Student: The target is a GNAT family acetyltransferase from Pseudomonadota: MRVADHCLAVADLWVMSDDDDHAVAFMGLTDNSIDSLFVSPAHAGKGIGRQLVEHARSLAGPLMVDVNEQNLPAVGFYGRLGFRVTGQSERDNDGRPHPLLHMAMV

The starting nanobody, numbered sequentially along its chain, is: EVKLVESGGGLVQPGGSLRLSCAASGSISRFYLMGWYRQTPGKQRDLVADILIVGKISYGDSVKGRFTISRDNTKNTVYLQMNSLKPEDTAVYYCYGYLKGGLEYWGQGTQVTVSS

The predicted pose of the binder on its target:
């Protein structure tokens, strides 16, 4: 598995690829804030999300992420990686009544 | 508001070809990932193909070698060229988009029927 950083106009896109250069996961990162984390369904449960986050931490320092508070699996995932809740917003980025937890590595 | 609008589905004979198109409307936001899933009655949606904004591509095993995905980032449009179609390819095909910020969008679906 290899990770490459692709600099886009609005974010860095970190792509993990297999030996055949097929993307298995990606993470959008703006400075130290994770804007998205996607793992291909065919590769779910293999620790790929953790590898991406840990790789980004090693290069960008402590990270931050916003997570829908009802997404308990994601909250648990980031918690296990050393993120802790630092705040909350009552609405998501589109203004919908879906509260977000603000999480950051301590 | 972002919408995904599909076109190109229809009825075709076995061995034939179809080209699906999906265009994003209502926003000029860039998609990190665009792709196609398909669903037959009583089954879950299966990945057919997806393509990252940087051009990396994945295919489902059953379509590899027969289908080709491509993308026009300037138009926020994704295409699926389907060749050597088989009756097993009959399904509703859904466009999928993953936007910056973790936002996911699905099209309404377009029927593809492969039958003599």
């Amino acid at each position: 598995m290899r990770v490459a950083d692709h600099c886009l106009a609005v974010a860095d896109l970190w792509v993990m690829s297999d030996d055949d250069d097929h993307a298995v996961a990606f993470m959008g990162l703006t400075d130290n804030s994770i804007d998205s984390l996607f793992v291909s369904p065919a590769h779910a449960g293999k620790g790929i999300g953790r590898q991406l986050v840990e790789h980004a931490r090693s290069l960008a320092g402590p990270l931050m992420v916003d997570v829908n508070e009802q997404n308990l699996p994601a909250v648990g995932f980031y918690g296990r990686l050393g993120f802790r809740v630092t705040g909350q917003s009552e609405r998501d980025n589109d203004g919908r009544p879906h509260p977000l937890l603000h999480m950051a590595m301590v | 508001e972002v919408k995904l609008v599909e076109s190109g589905g229809g009825l075709v004979q076995p061995g034939g070809s179809l080209r699906l198109s999906c265009a994003a409307s209502g926003s000029i936001s860039r998609f990190y990932l665009m792709g196609w899933y398909r669903q037959t009655p009583g089954k879950q949606r299966d990945l057919v193909a997806d393509i990252l904004i940087v051009g990396k591509i994945s295919y489902g095993d059953s379509v590899k070698g027969r289908f080709t995905i491509s993308r026009d980032n300037t138009k926020n449009t994704v295409y699926l060229q389907m060749n050597s179609l088989k009756p097993e390819d009959t399904a509703v095909y859904y466009c999928y988009g993953y936007l910056k910020g973790g936002l996911e969008y699905w099209g309404q679906g377009t029927q593809v029927t492969v039958s003599s």

Tutor: All structures and binding changes here are computed predictions, not laboratory measurements.

Student: What do Tyr32→Asp and Leu33→Ala in the binder's CDR1 do?

Tutor: Tyr32 lies against target Leu8, Leu13, Phe26, Gly28, Asp35 and Ser36, hydrogen-bonding to Asp35; Leu33 touches target Phe26 and Phe38. The modelled interaction gets much weaker, with no reliable pose. Both replacements remove nonpolar surface, probably leaving this hydrophobic patch poorly covered.

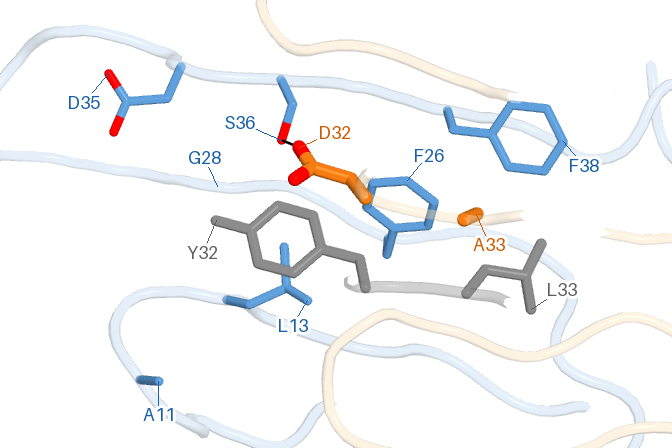
Tyr32→Asp and Leu33→Ala near target Phe26, Asp35 and Phe38, with old side chains gray, new ones orange and target residues blue. Each close-up shows one of several predicted models, with close polar atoms joined by dashes; only those that persist from model to model count as bonds in the text.

Student: And Leu33→His with Gly101→Asn?

Tutor: Leu33 meets the target's two phenylalanines, while Gly101 in CDR3 hydrogen-bonds to target Asp35, backbone to backbone. This variant is expected to be a far weaker binder, and its placement is uncertain. Histidine may be too polar there, though asparagine could also contribute.

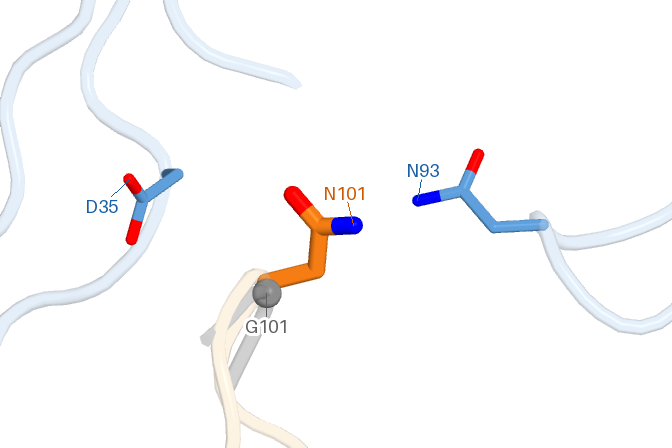
Gly101→Asn, overlaid on the earlier pose, beside target Asp35 and Asn93.

Student: What about Leu33→Lys and Tyr98→His?

Tutor: Like Leu33, CDR3's Tyr98 contacts target Phe26 and Phe38; it also touches Ser36 and hydrogen-bonds to the Leu37 backbone. The modelled interaction weakens sharply, leaving no trustworthy pose. A charge and a smaller, polar ring plausibly suit those phenylalanines badly.

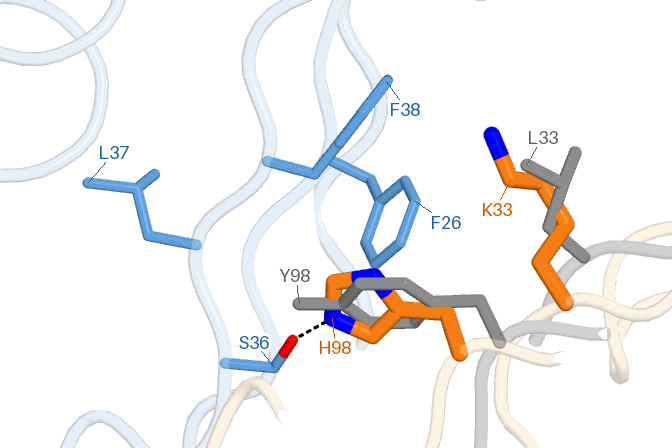
Tyr98→His and Leu33→Lys near target Phe26, Leu37 and Phe38.

Student: How about Ser58→Thr and Lys100→Arg?

Tutor: Ser58 in CDR2 hydrogen-bonds to the target's Ala23 backbone. Lys100 in CDR3 bonds to the target's Val10 backbone and touches Asp35. The modelled interaction gets stronger, making this the running best. Thr58 now rests on target His22. Arg100 keeps the bond, packs against Val10 and forms a salt bridge with Asp35. Binder Gly101 gains a bond to target Ser36, while Gly102 loses one to Asp35. The salt bridge may help, but neither replacement appears alone.

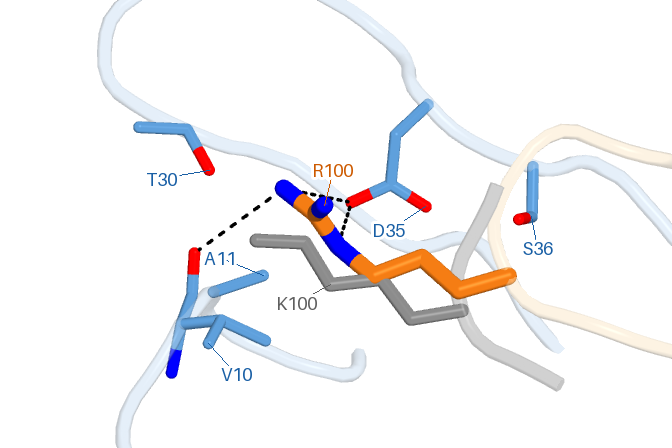
Lys100→Arg beside target Val10 and Asp35.

Student: From that design, what do Tyr32→Gln and Val54→Glu give?

Tutor: Tyr32 covers target Leu8, Leu13 and Phe26, and Val54 in CDR2 touches target His6. A much weaker binder is expected, without a dependable pose. Both new side chains are polar, a likely mismatch for this largely nonpolar surface.

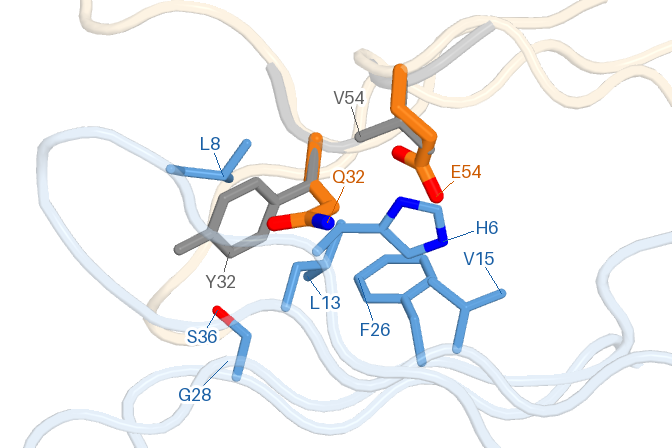
Tyr32→Gln and Val54→Glu, overlaid on the earlier pose, near target His6, Leu13 and Phe26.

Student: Suppose the replacements are Ser27→Ile and Tyr96→Arg.

Tutor: Ser27 in CDR1 only grazes target Arg96, and Tyr96 in CDR3 grazes target Phe38. The modelled interaction becomes far weaker. Ile27 finds no lasting partner, Arg96 packs on Phe38, and binder Gly101 loses its bond to target Ser36. These modest changes hardly explain so large a drop.

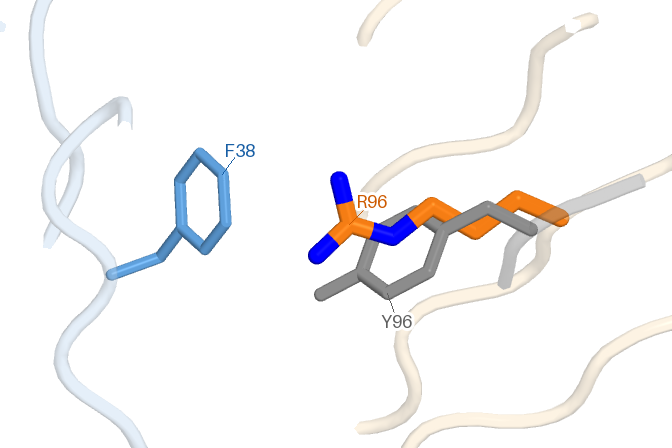
Tyr96→Arg beside target Phe38.

Student: And Val54→Phe with Tyr96→Ser?

Tutor: Val54 touches target His6, while Tyr96 brushes target Phe38. This design is expected to bind much more weakly. Phe54 reaches target His6, Leu13 and Val15, and binder Lys56 adds contacts with Asp21. However, Ser96 makes no stable contact, and binder Tyr98 leaves target Ser36. Perhaps Tyr96 supports the shape of CDR3.

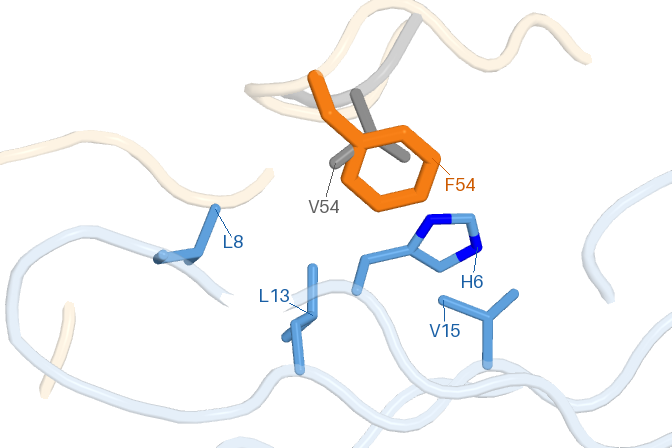
Val54→Phe among target His6, Leu8, Leu13 and Val15.

Student: What happens with Tyr32→Ala and Lys56→Trp?

Tutor: Tyr32 covers the hydrophobic patch; Lys56 in CDR2 touches target Val15 and forms a salt bridge with Asp21. The modelled interaction is greatly weakened, and no convincing pose emerges. Alanine offers little packing and tryptophan cannot supply the charge, so either could be responsible.

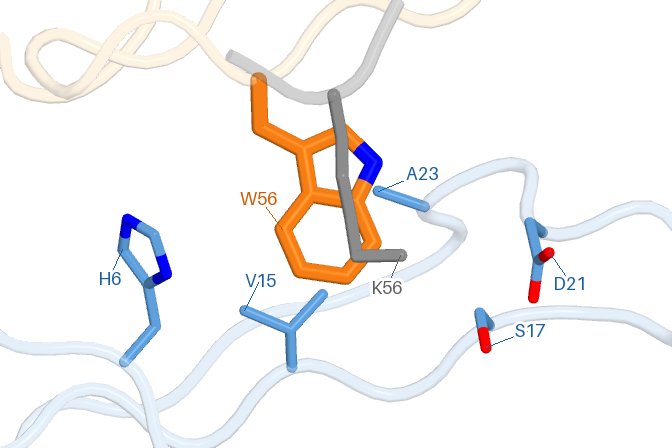
Lys56→Trp near target Val15, Ser17 and Asp21.

Student: What of Tyr96→Ile and Arg100→Leu?

Tutor: Tyr96 lightly touches target Phe38, and Arg100 engages target Val10 and Asp35. Expect a far weaker binder, with no settled pose. Leucine can make neither arginine's side-chain hydrogen bond nor its salt bridge, though losing Tyr96 may matter too.

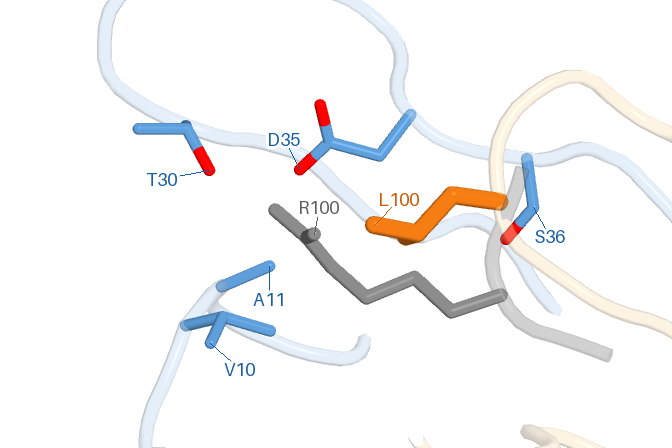
Arg100→Leu beside target Val10 and Asp35.

Student: How do Tyr32→Pro and Leu33→Gln fare?

Tutor: The original neighbours both contact target Phe26, with Leu33 also reaching Phe38. The modelled interaction gets much weaker, and the binder cannot be placed reliably. Proline may distort CDR1, while glutamine brings a polar amide to an aromatic surface.

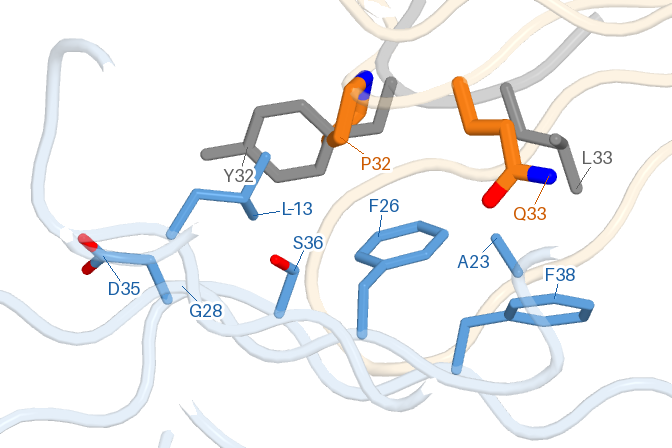
Tyr32→Pro and Leu33→Gln near target Leu13, Phe26 and Phe38.

Student: And Tyr32→Trp with Ile57→Arg?

Tutor: Tyr32 combines hydrophobic packing with its bond to target Asp35, while Ile57 in CDR2 skims target His22. The pair is expected to make a much weaker binder. Trp32 touches target Leu8, Ala11, Leu13 and Phe26 and bonds to Ser36 instead; Arg57 still skims His22. The contacts offer no clear explanation, although tryptophan may be too bulky.

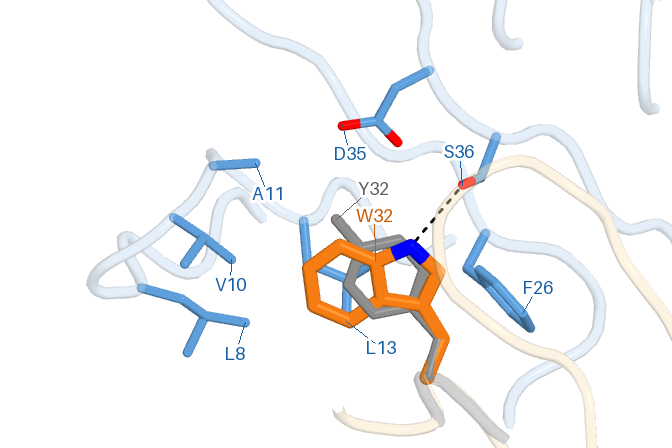
Tyr32→Trp among target Leu8, Ala11, Leu13, Phe26 and Ser36.

Student: What follows from Gly101→Ser and Glu104→Gly?

Tutor: Gly101's backbone bonds to target Asp35 and Ser36, and Glu104 in CDR3 has marginal contact with target Phe38. The modelled interaction weakens greatly, with no credible pose. A new glycine might loosen the loop, but the cause is unclear.

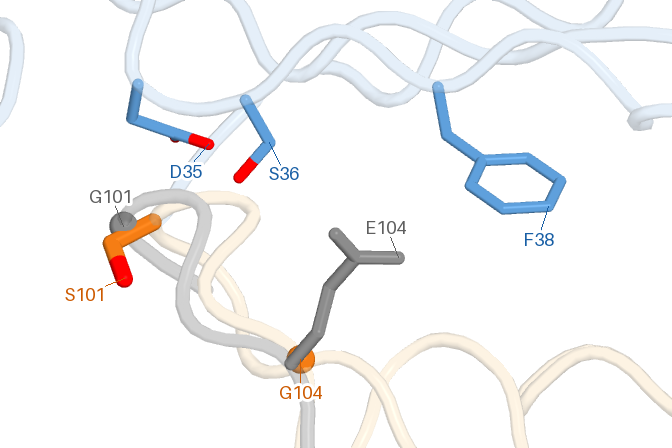
Gly101→Ser and Glu104→Gly, overlaid on the earlier pose, near target Asp35, Ser36 and Phe38.

Student: What about Tyr32→Arg and Tyr98→Ala?

Tutor: Both tyrosines lie against target Phe26 and Ser36, and Tyr98 bonds to the target's Leu37 backbone. A far weaker binder is predicted, its position unresolved. Alanine probably leaves a gap, while arginine brings charge to the hydrophobic patch.

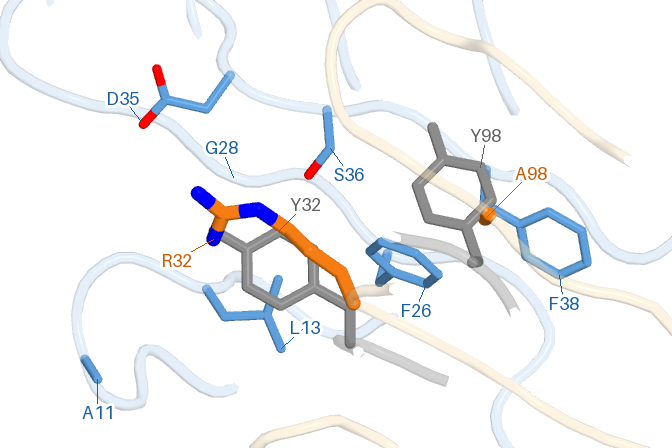
Tyr32→Arg and Tyr98→Ala near target Phe26, Ser36 and Phe38.

Student: And Val54→Tyr with Gly101→Tyr?

Tutor: Val54 touches just target His6, and Gly101 contributes only backbone bonds, to target Asp35 and Ser36. The modelled interaction strengthens, and this becomes the running best. Tyr54 spans target His6, Leu13 and Val15. Tyr101 makes backbone bonds with target Asp35 and Asn68, hydrogen-bonds to Asn93, and packs against Asp35, Asp66, Asp92, Asn93 and Leu100. Binder Tyr37, Lys56 and Gly102 also gain contacts with target Pro41, Asp21 and Asn71, respectively. The broader footprint probably helps, though credit cannot be divided between the rings.

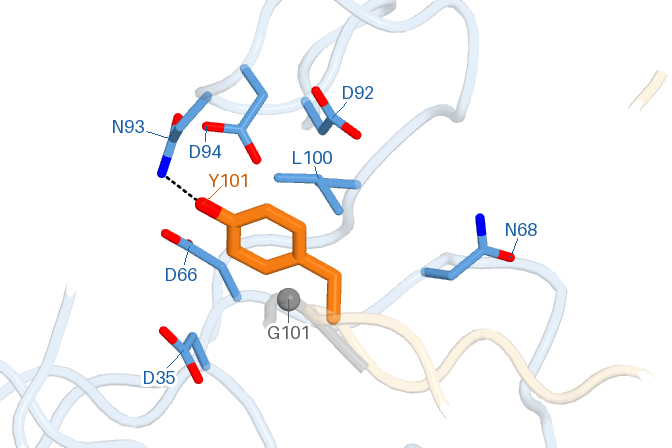
Gly101→Tyr among target Asp35, Asp66, Asn68, Asn93 and Leu100.

Student: On that design, what do Tyr32→Leu and Leu99→Ala do?

Tutor: Tyr32 has been covering target Leu8, Leu13 and Phe26 and bonding to Asp35; Leu99 in CDR3 has no consistent target contact. The result is expected to be a stronger binder and becomes the running best. Leu32 touches only target Phe26, and Ala99 stays clear. Binder Tyr54 picks up target Leu8, Ile53 shifts from Leu8 to Val10, Arg100 stops packing on Val10, and Ser27's backbone bonds to target His98. Smaller side chains may let the loops settle differently. Tyr32's hydrogen bond appears dispensable here.

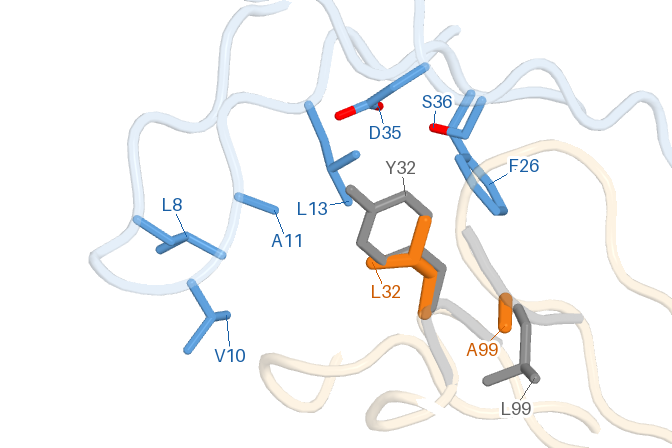
Tyr32→Leu and Leu99→Ala near target Leu8, Val10 and Phe26.

Student: Building on that, how about Tyr54→Ser and Tyr101→Lys?

Tutor: Tyr54 now covers target His6, Leu8 and Val15, while Tyr101 nestles among target Asp35, Asp66, Val67, Asp92, Asn93 and Leu100. The modelled interaction gets far weaker, without a reliable pose. Losing both rings presumably costs more packing than lysine's charge can repay near those aspartates.

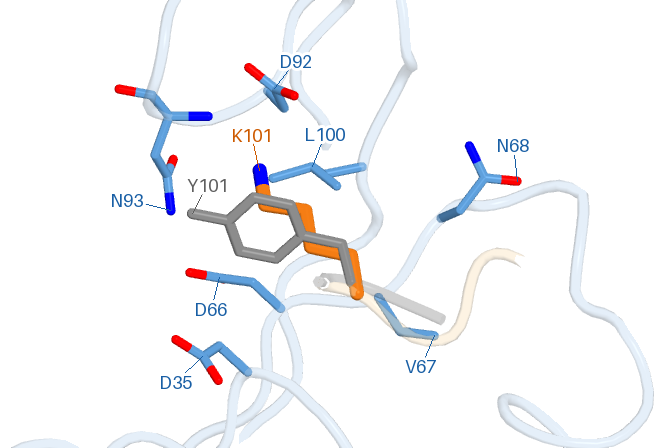
Tyr101→Lys, overlaid on the earlier pose, near target Asp35, Asp66, Asp92 and Asn93.

Student: And Thr58→Lys with Tyr98→Leu?

Tutor: Thr58 rests on target His22; Tyr98 contacts target Phe26, Ser36, Leu37 and Phe38. This is expected to be a much weaker binder, with uncertain placement. Leucine remains hydrophobic but lacks the ring and hydroxyl, which may both matter; Lys58 could also fit poorly.

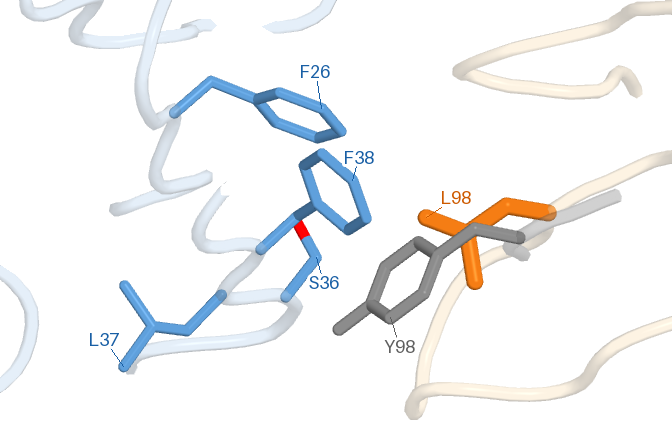
Tyr98→Leu beside target Phe26, Ser36, Leu37 and Phe38.

Student: What do Leu52→Val and Tyr105→Phe do?

Tutor: Leu52 in CDR2 presses on target Phe26, and Tyr105 in CDR3 brushes target His98. The modelled interaction gets weaker. Val52 only grazes target Leu13 and Ala23, Phe105 has no lasting contact, and binder Ile53 loses target Val10. Valine may be too short to reach Phe26.

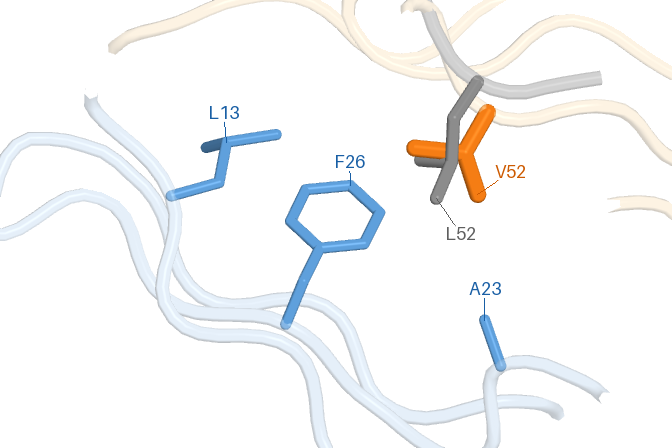
Leu52→Val near target Leu13, Ala23 and Phe26.

Student: Which design is best overall?

Tutor: The one carrying Tyr32→Leu, Val54→Tyr, Ser58→Thr, Leu99→Ala, Lys100→Arg and Gly101→Tyr. It is expected to be a far stronger binder than the starting nanobody: EVKLVESGGGLVQPGGSLRLSCAASGSISRFLLMGWYRQTPGKQRDLVADILIYGKITYGDSVKGRFTISRDNTKNTVYLQMNSLKPEDTAVYYCYGYARYGLEYWGQGTQVTVSS

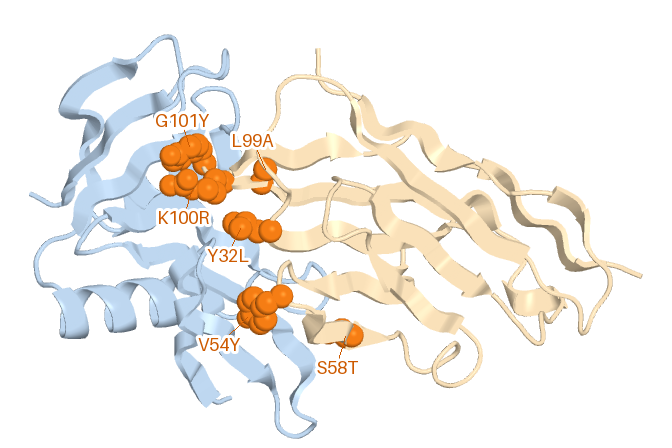
The final complex, target pale blue and binder pale orange, with side chains differing from the start as orange spheres.

Student: So what does this target want from a binder?

Tutor: The predictions favor hydrophobic cover over target Phe26 and Phe38, supplied by binder Leu32, Leu33, Leu52, Tyr96 and Tyr98, with Tyr98 also bonding to the target's Leu37 backbone. They favor aromatic reach on either side: binder Tyr54 over target His6, Leu8 and Val15, and Tyr101 beside target Asp66, Asn93 and Leu100, its backbone pairing with Asp35 and Asn68. Positive charges suit particular acidic partners: binder Lys56 with target Asp21, and Arg100 with target Asp35 and Asp94.

The predictions disfavor polar, charged or very small residues at binder positions 32 and 33, proline or tryptophan at 32, shortening Leu52, and giving up Tyr96 or Tyr98. Because every replacement comes paired with another, these preferences for individual positions remain inferences.